Designing a nanobody against SecB

The target is the preprotein translocase subunit SecB: MDFDKDKYKKLIKDVKIMNILLKELKIDDVKLPNKDNEDVQVELTYKCENFNSVNDIIEFYPLFNISVLKNKDVFVNIEFTLRAIYEIEDLKSYDQVYIAEFIDRNIPVNVWPYAREIISSLTTRIGYPALVIDPFKRS

The starting nanobody, numbered sequentially along its chain: QVQLVESGGGLVQPGGRLRLSCAASGFTGTVKYMQWYRQSPGTERELVAAILTVGGITDYGDSVKGRFTISRDNAKTTVYLEMNSLKPEDTATYYCSAVKYGEYYWGRGTQVTVSS

The two are predicted to dock like this:
């Protein structure tokens, strides 16, 4: 059972993004930013560990968690899940390895702009400078 | 560095059982597609079982369906192969495999021998 790069290219040619929606959002431990010039640390985690499909429609649920910390003290934690909805023509014709590759290779690239906007908007709304996350990096 | 380490092979009598393990390490992020292949001398590798860890979807080779079960431990990125009702025909080197970014990664294999 070999990974067929041409089959994967066909999947990518046949995929449509139907929508990328906010599914769930939690903001915890909000503390006002200190007025002093201080070093804070930002920790971002991302994972996509579930999907549901019906016919040619497949939905993924990318999860983002962002914490702003100072001296191990959490100043804000933002956690949200997106609902990424795709149509993939002839979805049942693809072995599961191609879905695994799609989750790893394509979903983060597609959803990162939405996550960036959400994080920037929310941090500003709670009184912090807009936080702009880095591009998605595979390595 | 990426590493797949198989364990649990050995000698067993026909009708016996074994459990193989494959520990994945060194990957950036979770490994979402893992497989077991086997190979006897003079033959090509054949698929034994595969799992898409997202959603727990499994697939099996025809010769082992109903006797073997693939599973995983999400916390440790370890994949298992439960082998029941073993037959002499199951004698082979068993290889763990993972796919990440279109690249196949292989362990060095573990020997299973079914003999009286």
């Amino acid at each position: 059972m070999d990974f067929d790069k041409d089959k994967y290219k066909k999947l990518i040619k046949d995929v449509k993004i139907m929508n990328i929606l906010l599914k769930e959002l939690k903001i915890d431990d909000v503390k006002l930013p200190n007025k002093d010039n201080e070093d804070v640390q930002v920790e971002l985690t991302y994972k996509c560990e579930n999907f549901n499909s019906v016919n040619d429609i497949i939905e993924f649920y990318p999860l983002f968690n962002i914490s702003v910390l100072k001296n191990k003290d959490v100043f804000v934690n933002i956690e949200f899940t997106l609902r990424a909805i795709y149509e993939i023509e002839d979805l049942k014709s693809y072995d599961q390895v191609y879905i695994a590759e799609f989750i790893d290779r394509n979903i983060p690239v597609n959803v990162w702009p939405y996550a960036r906007e959400i994080i920037s908007s929310l941090t500003t709304r709670i009184g912090y400078p807009a936080l702009v996350i880095d591009p998605f990096k595979r390595s | 560095q990426v590493q797949l380490v198989e364990s649990g092979g050995g000698l067993v009598q026909p009708g016996g059982r074994l459990r193989l393990s494959c520990a994945a390490s060194g990957f950036t992020g979770t490994v979402k597609y893992m497989q077991w292949y086997r190979q006897s001398p003079g033959t090509e590798r054949e698929l034994v079982a595969a799992i898409l860890t997202v959603g727990g979807i499994t697939d099996y080779g025809d010769s082992v369906k109903g006797r073997f079960t693939i599973s995983r431990d999400n916390a440790k990125t370890t994949v298992y192969l439960e082998m029941n009702s073993l037959k002499p025909e199951d004698t082979a080197t068993y290889y763990c495999s993972a796919v990440k970014y279109g690249e196949y990664y292989w362990g060095r294999g573990t020997q299973v021998t079914v003999s009286s």

All structures and effects described here are a model's predictions, unverified by measurement.

Problem: In the binder's CDR1, Thr30 only grazes target Glu49 and Asp104. What does T30A do?

Solution: Predicted binding is essentially unchanged, and the starting design remains the reference. Ala30 just brushes target Asp104, so the threonine probably contributes little at this stage.

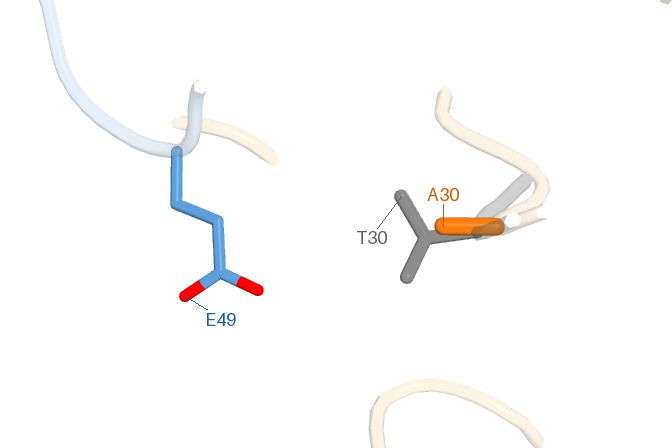
T30A near target Glu49, with the old side chain gray, the new one orange and target residues blue. Throughout, dashed lines are the polar contacts of just the one model drawn; some don't hold up in repeat predictions, and the text doesn't count them.

Problem: Gly102 in CDR3 makes a backbone hydrogen bond to target Glu101. How does G102Q fare?

Solution: It is strongly disfavored by the calculation and is dropped. The model cannot place this mutant reliably. Glycine may suit a spot with little room, or allow a backbone shape that other residues resist.

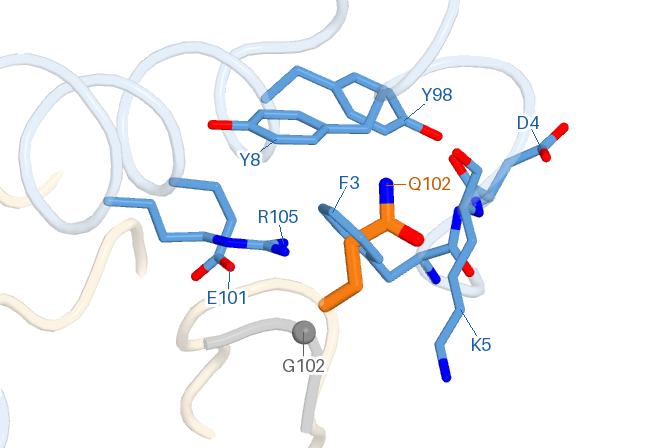
G102Q overlaid on the reference pose, near target Phe3, Glu101 and Arg105.

Problem: Ile57 in CDR2 rests against target Gln96. What follows from I57Q?

Solution: The substitution is predicted to improve binding, and this mutant becomes the reference. Gln57 keeps the contact, and a polar amide plausibly suits a polar neighbor. Elsewhere, binder Lys76 gains a salt bridge to target Glu49, while binder Val54 loses target Asn50 and Ile103.

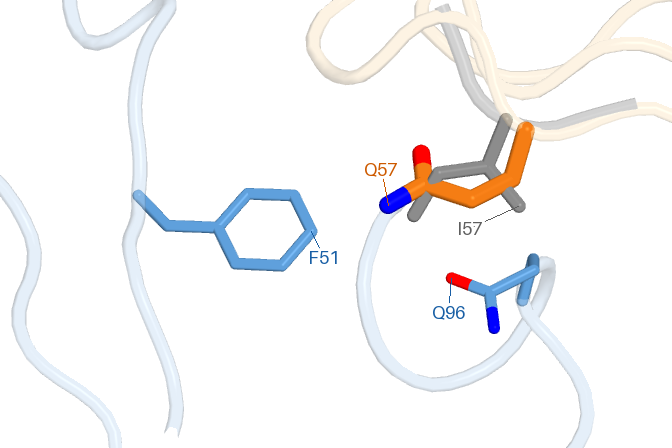
I57Q beside target Phe51 and Gln96.

Problem: Val54 in CDR2 now touches target Glu49, and Val99 in CDR3 touches target Phe3 and Val97. What if V54I and V99F come together?

Solution: The pair is expected to enhance affinity greatly and enters the reference. Ile54 adds contacts with target Phe51 and Ile103, and Phe99 extends to target Glu101. Larger nonpolar side chains probably fill both hydrophobic patches better, though their shares cannot be separated.

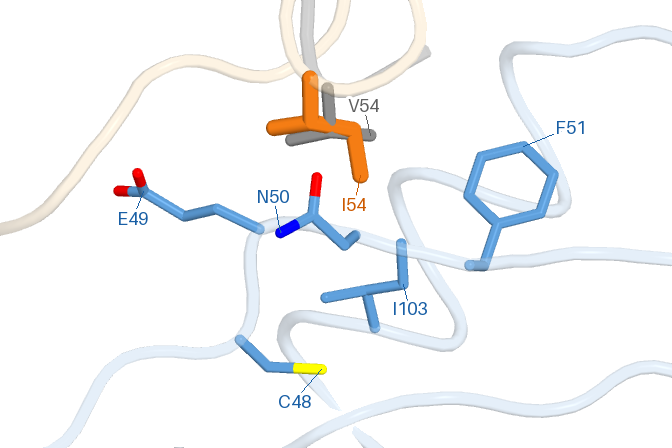
V54I among target Glu49, Phe51 and Ile103.

Problem: Tyr104 in CDR3 lies against target Phe3 and hydrogen-bonds to the backbone of target Met1 and Phe3. What happens with Y104F?

Solution: The calculation is about indifferent, so the reference stands. Phe104 gives up the hydrogen bonds but still meets target Phe3, suggesting that the ring matters more than the hydroxyl.

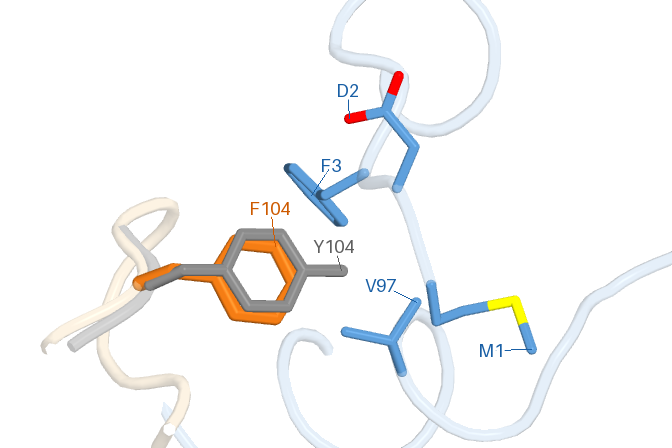
Y104F beside target Met1, Asp2 and Phe3.

Problem: Binder Thr30 now hydrogen-bonds to target Glu49, Gly55 in CDR2 has no lasting partner, and Tyr104 sits on target Phe3. How do T30K, G55S and Y104F fare together?

Solution: Expected affinity stays about level, and the reference is retained. Lys30 forms a salt bridge with target Glu49, Ser55 reaches target Phe51, and Phe104 touches target Asp2 and Phe3. Binder Lys32, however, loses packing against target Ala100 and Asp104, so gains and losses may cancel.

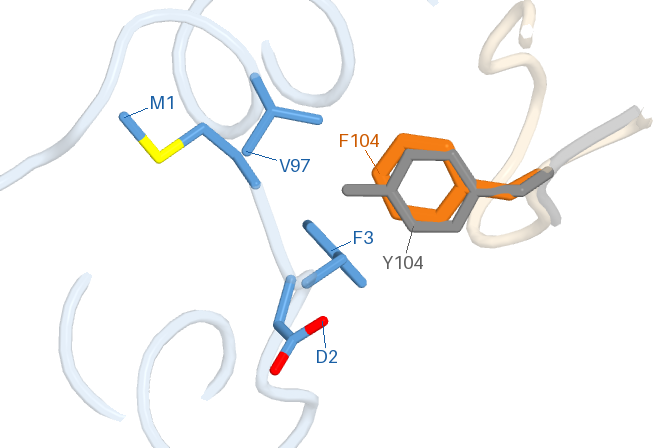
Y104F, one of this mutant's substitutions, near target Met1, Asp2 and Phe3.

Problem: In CDR2, Leu52 contacts target Phe51, Gln96 and Ala100, and Gln57 contacts target Gln96. In CDR3, Tyr101 lies against target Asp104, Arg105 and Arg138, with backbone hydrogen bonds to target Glu101 and Arg105. What do L52F, Q57N and Y101N do?

Solution: They are predicted to diminish binding sharply and are discarded. No dependable pose emerges. A bulkier residue at 52 or smaller ones at 57 and 101 could each be responsible.

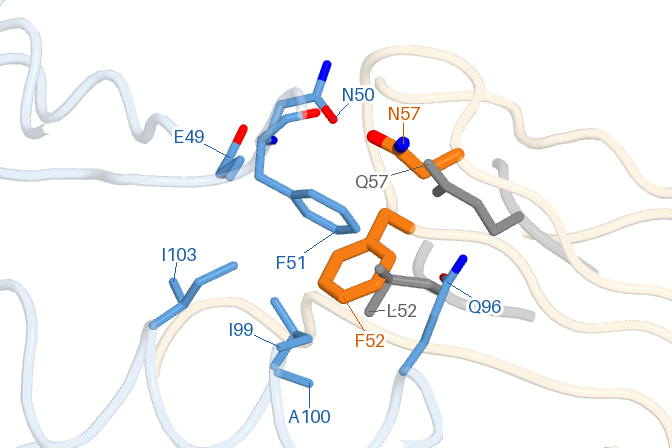
L52F and Q57N near target Phe51, Gln96 and Ala100.

Problem: What about Y101N alone, replacing the ring that meets target Asp104, Arg105 and Arg138?

Solution: This is predicted to impair binding, though less than the triple mutant, and binder Tyr101 stays. Asn101 only skims target Glu101 and Ser139, and the backbone hydrogen bonds disappear. The broad ring likely supports the loop by lying against the target's arginines.

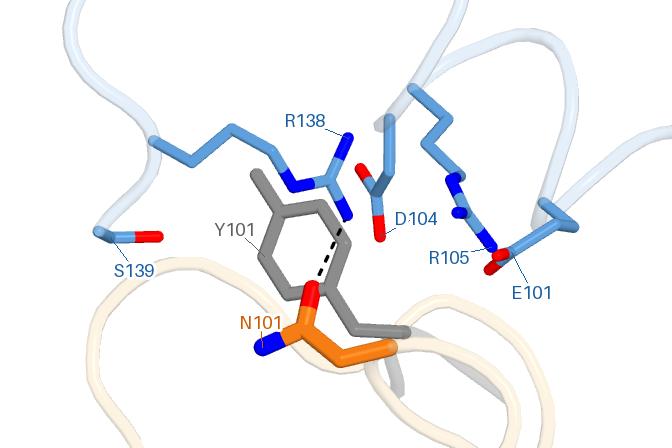
Y101N near target Asp104, Arg105 and Arg138.

Problem: Binder Thr30 hydrogen-bonds to target Glu49, and Leu52 nestles among target Phe51, Gln96 and Ala100. What comes of T30L with L52Y?

Solution: The calculation heavily disfavors the pair, yielding no trustworthy pose, and neither is kept. Since position 30 has tolerated alanine and lysine, the rigid ring at 52 is the likelier cause, though it is not tested alone.

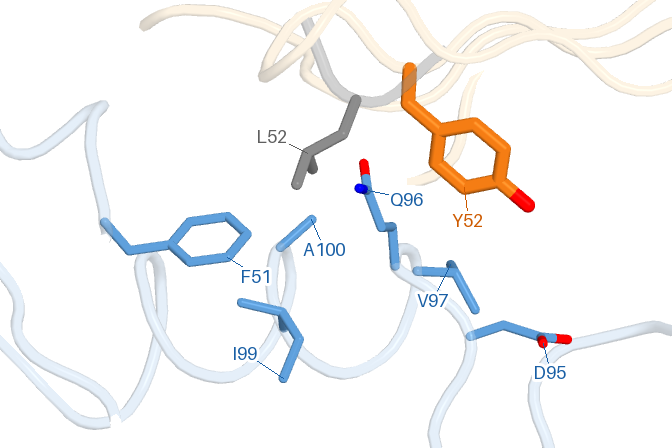
L52Y near target Phe51, Gln96, Ile99 and Ala100.

Problem: Binder Ile54 covers target Glu49, Phe51 and Ile103. How does I54P compare?

Solution: Proline is expected to reduce affinity, so isoleucine stays. Pro54 touches the same residues, but binder Lys32 loses target Ala100 and binder Gln57 loses target Gln96. Proline's constrained backbone may shift the surrounding loops.

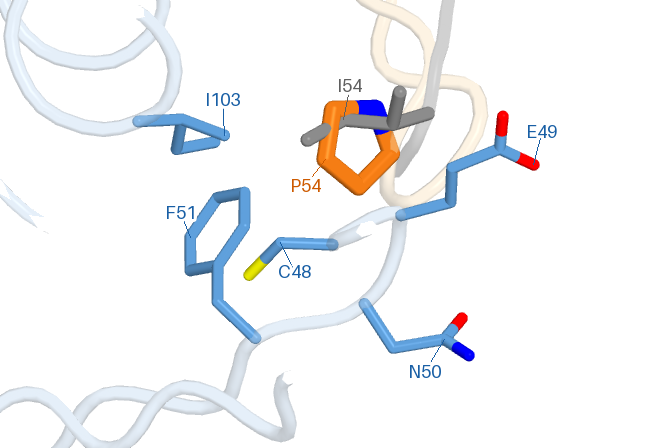
I54P among target Glu49, Phe51 and Ile103.

Problem: Asp59 in CDR2 hardly reaches target Met1, while binder Tyr104 bonds to the backbone of target Met1 and Phe3. What is the effect of D59L with Y104F?

Solution: The mutant is predicted to impair binding severely and is set aside. Leu59 remains marginal, Phe104 touches target Met1, Asp2, Phe3 and Val97, and binder Gln57 loses target Gln96. Y104F alone was neutral, which points to D59L, although the contacts do not explain so large a drop.

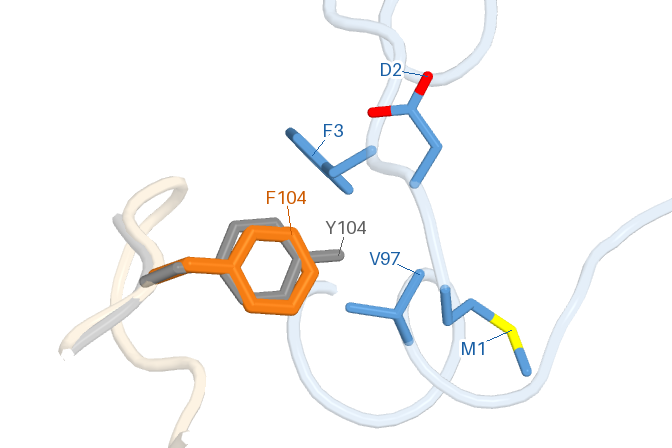
Y104F, one of this pair, near target Met1, Phe3 and Val97.

Problem: Lys32 in CDR1 contacts target Ala100 and Ile103 and forms a salt bridge with target Asp104; binder Asp59 grazes target Met1. What do K32D and D59L bring?

Solution: A steep reduction in affinity is expected, with no credible pose, and the reference holds. Asp32 would probably repel target Asp104, but D59L is already suspect, so charge reversal cannot take all the blame.

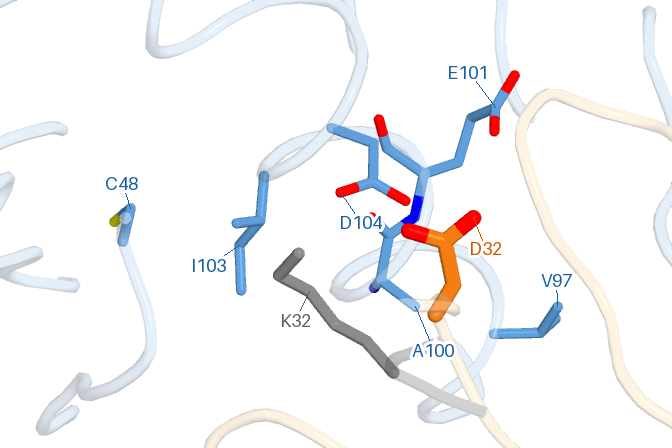
K32D overlaid on the reference pose, near target Ala100, Ile103 and Asp104.

Problem: Thr28 in CDR1 touches target Ser139, binder Leu52 meets target Phe51, Gln96 and Ala100, and binder Gly55 has no steady partner. How do T28S, L52M and G55S perform?

Solution: Together they are predicted to boost binding and form the new reference. Ser28 keeps its contact, Met52 adds target Ile99, and Ser55 meets target Phe51. Flexible methionine may follow this hydrophobic surface more closely, but no substitution here is isolated.

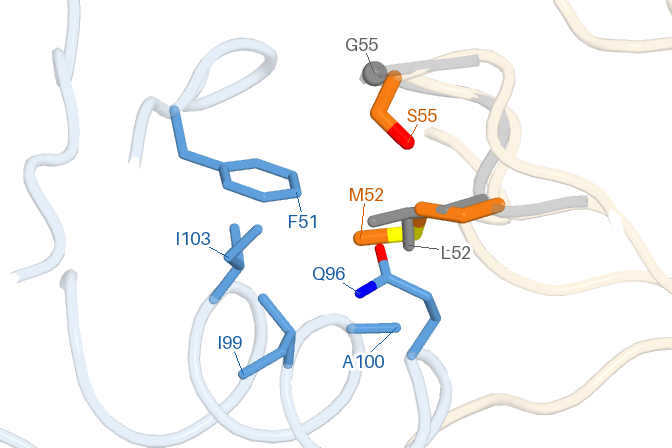
L52M and G55S near target Phe51, Gln96, Ile99 and Ala100.

Problem: Binder Ser28 touches target Ser139; Met52 touches target Phe51, Gln96, Ile99 and Ala100; and Phe99 touches target Phe3, Val97 and Glu101. What about S28M, M52F and F99H?

Solution: The set is strongly disfavored by the calculation and is not adopted. All three positions keep their partners, though binder Ser55 loses target Phe51, so contacts explain little. The ring at 52 may fit awkwardly, or the more polar His99 may suit its hydrophobic neighbors poorly.

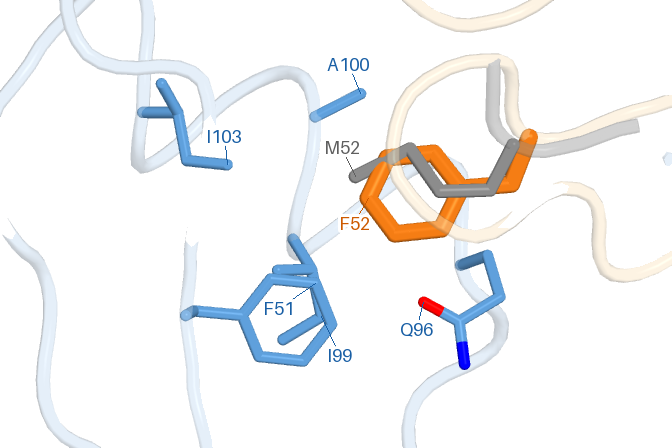
M52F among target Phe51, Gln96, Ile99 and Ala100.

Problem: Binder Lys32 pairs with target Asp104, Tyr33 in CDR1 rests on target Gln96 and Val97, and Gly102 bonds through its backbone to target Glu101. What results from K32R, Y33I and G102K?

Solution: They are predicted to diminish binding greatly, and the reference is kept. Arg32 retains the salt bridge and adds a hydrogen bond to the backbone of target Cys48, while Ile33 adds target Ala100. Lys102 keeps its backbone bond and reaches target Phe3 and Tyr8, but brings positive charge close to target Arg105. That repulsion and the loss of glycine are plausible causes, though the other substitutions may contribute.

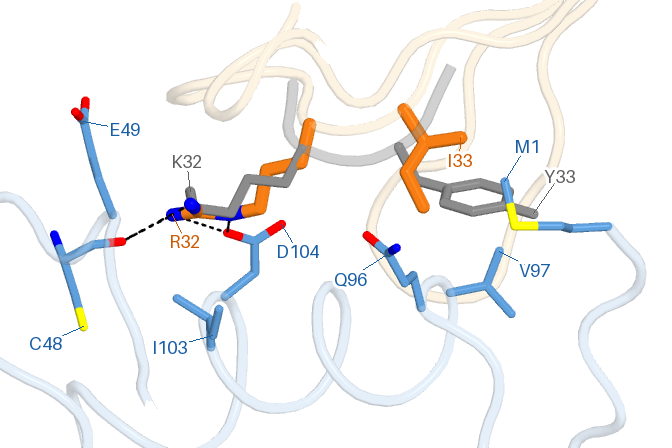
K32R and Y33I near target Cys48, Gln96, Val97 and Asp104.

The best design overall carries T28S, L52M, V54I, G55S, I57Q and V99F, and is expected to bind far better than the start: QVQLVESGGGLVQPGGRLRLSCAASGFSGTVKYMQWYRQSPGTERELVAAIMTISGQTDYGDSVKGRFTISRDNAKTTVYLEMNSLKPEDTATYYCSAFKYGEYYWGRGTQVTVSS

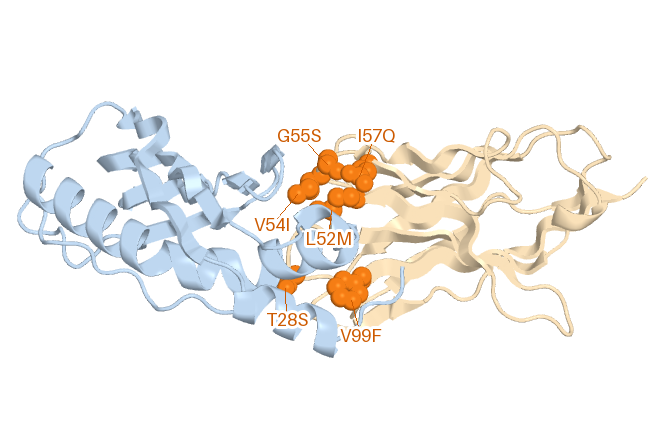
The final complex, with the target pale blue, the binder pale orange and the changed side chains as orange spheres.

The predictions favor a binder that covers SecB's helical stretch from Gln96 to Arg105, along with nearby Phe51 and Phe3. On the binder, they favor flexible, nonpolar Met52 and Ile54 against target Phe51, Phe99 against target Phe3 and Val97, and polar Gln57 beside target Gln96. Binder Tyr101 lies against the target's arginines, position 104 accepts tyrosine or phenylalanine, and Lys32 and Lys100 supply positive charge to target Asp104.

The calculation disfavors proline at binder position 54, asparagine at 101 and replacing Gly102. Aromatic rings at 52, leucine at 59 and negative charge at 32 also look best avoided, though that evidence comes only from combined substitutions.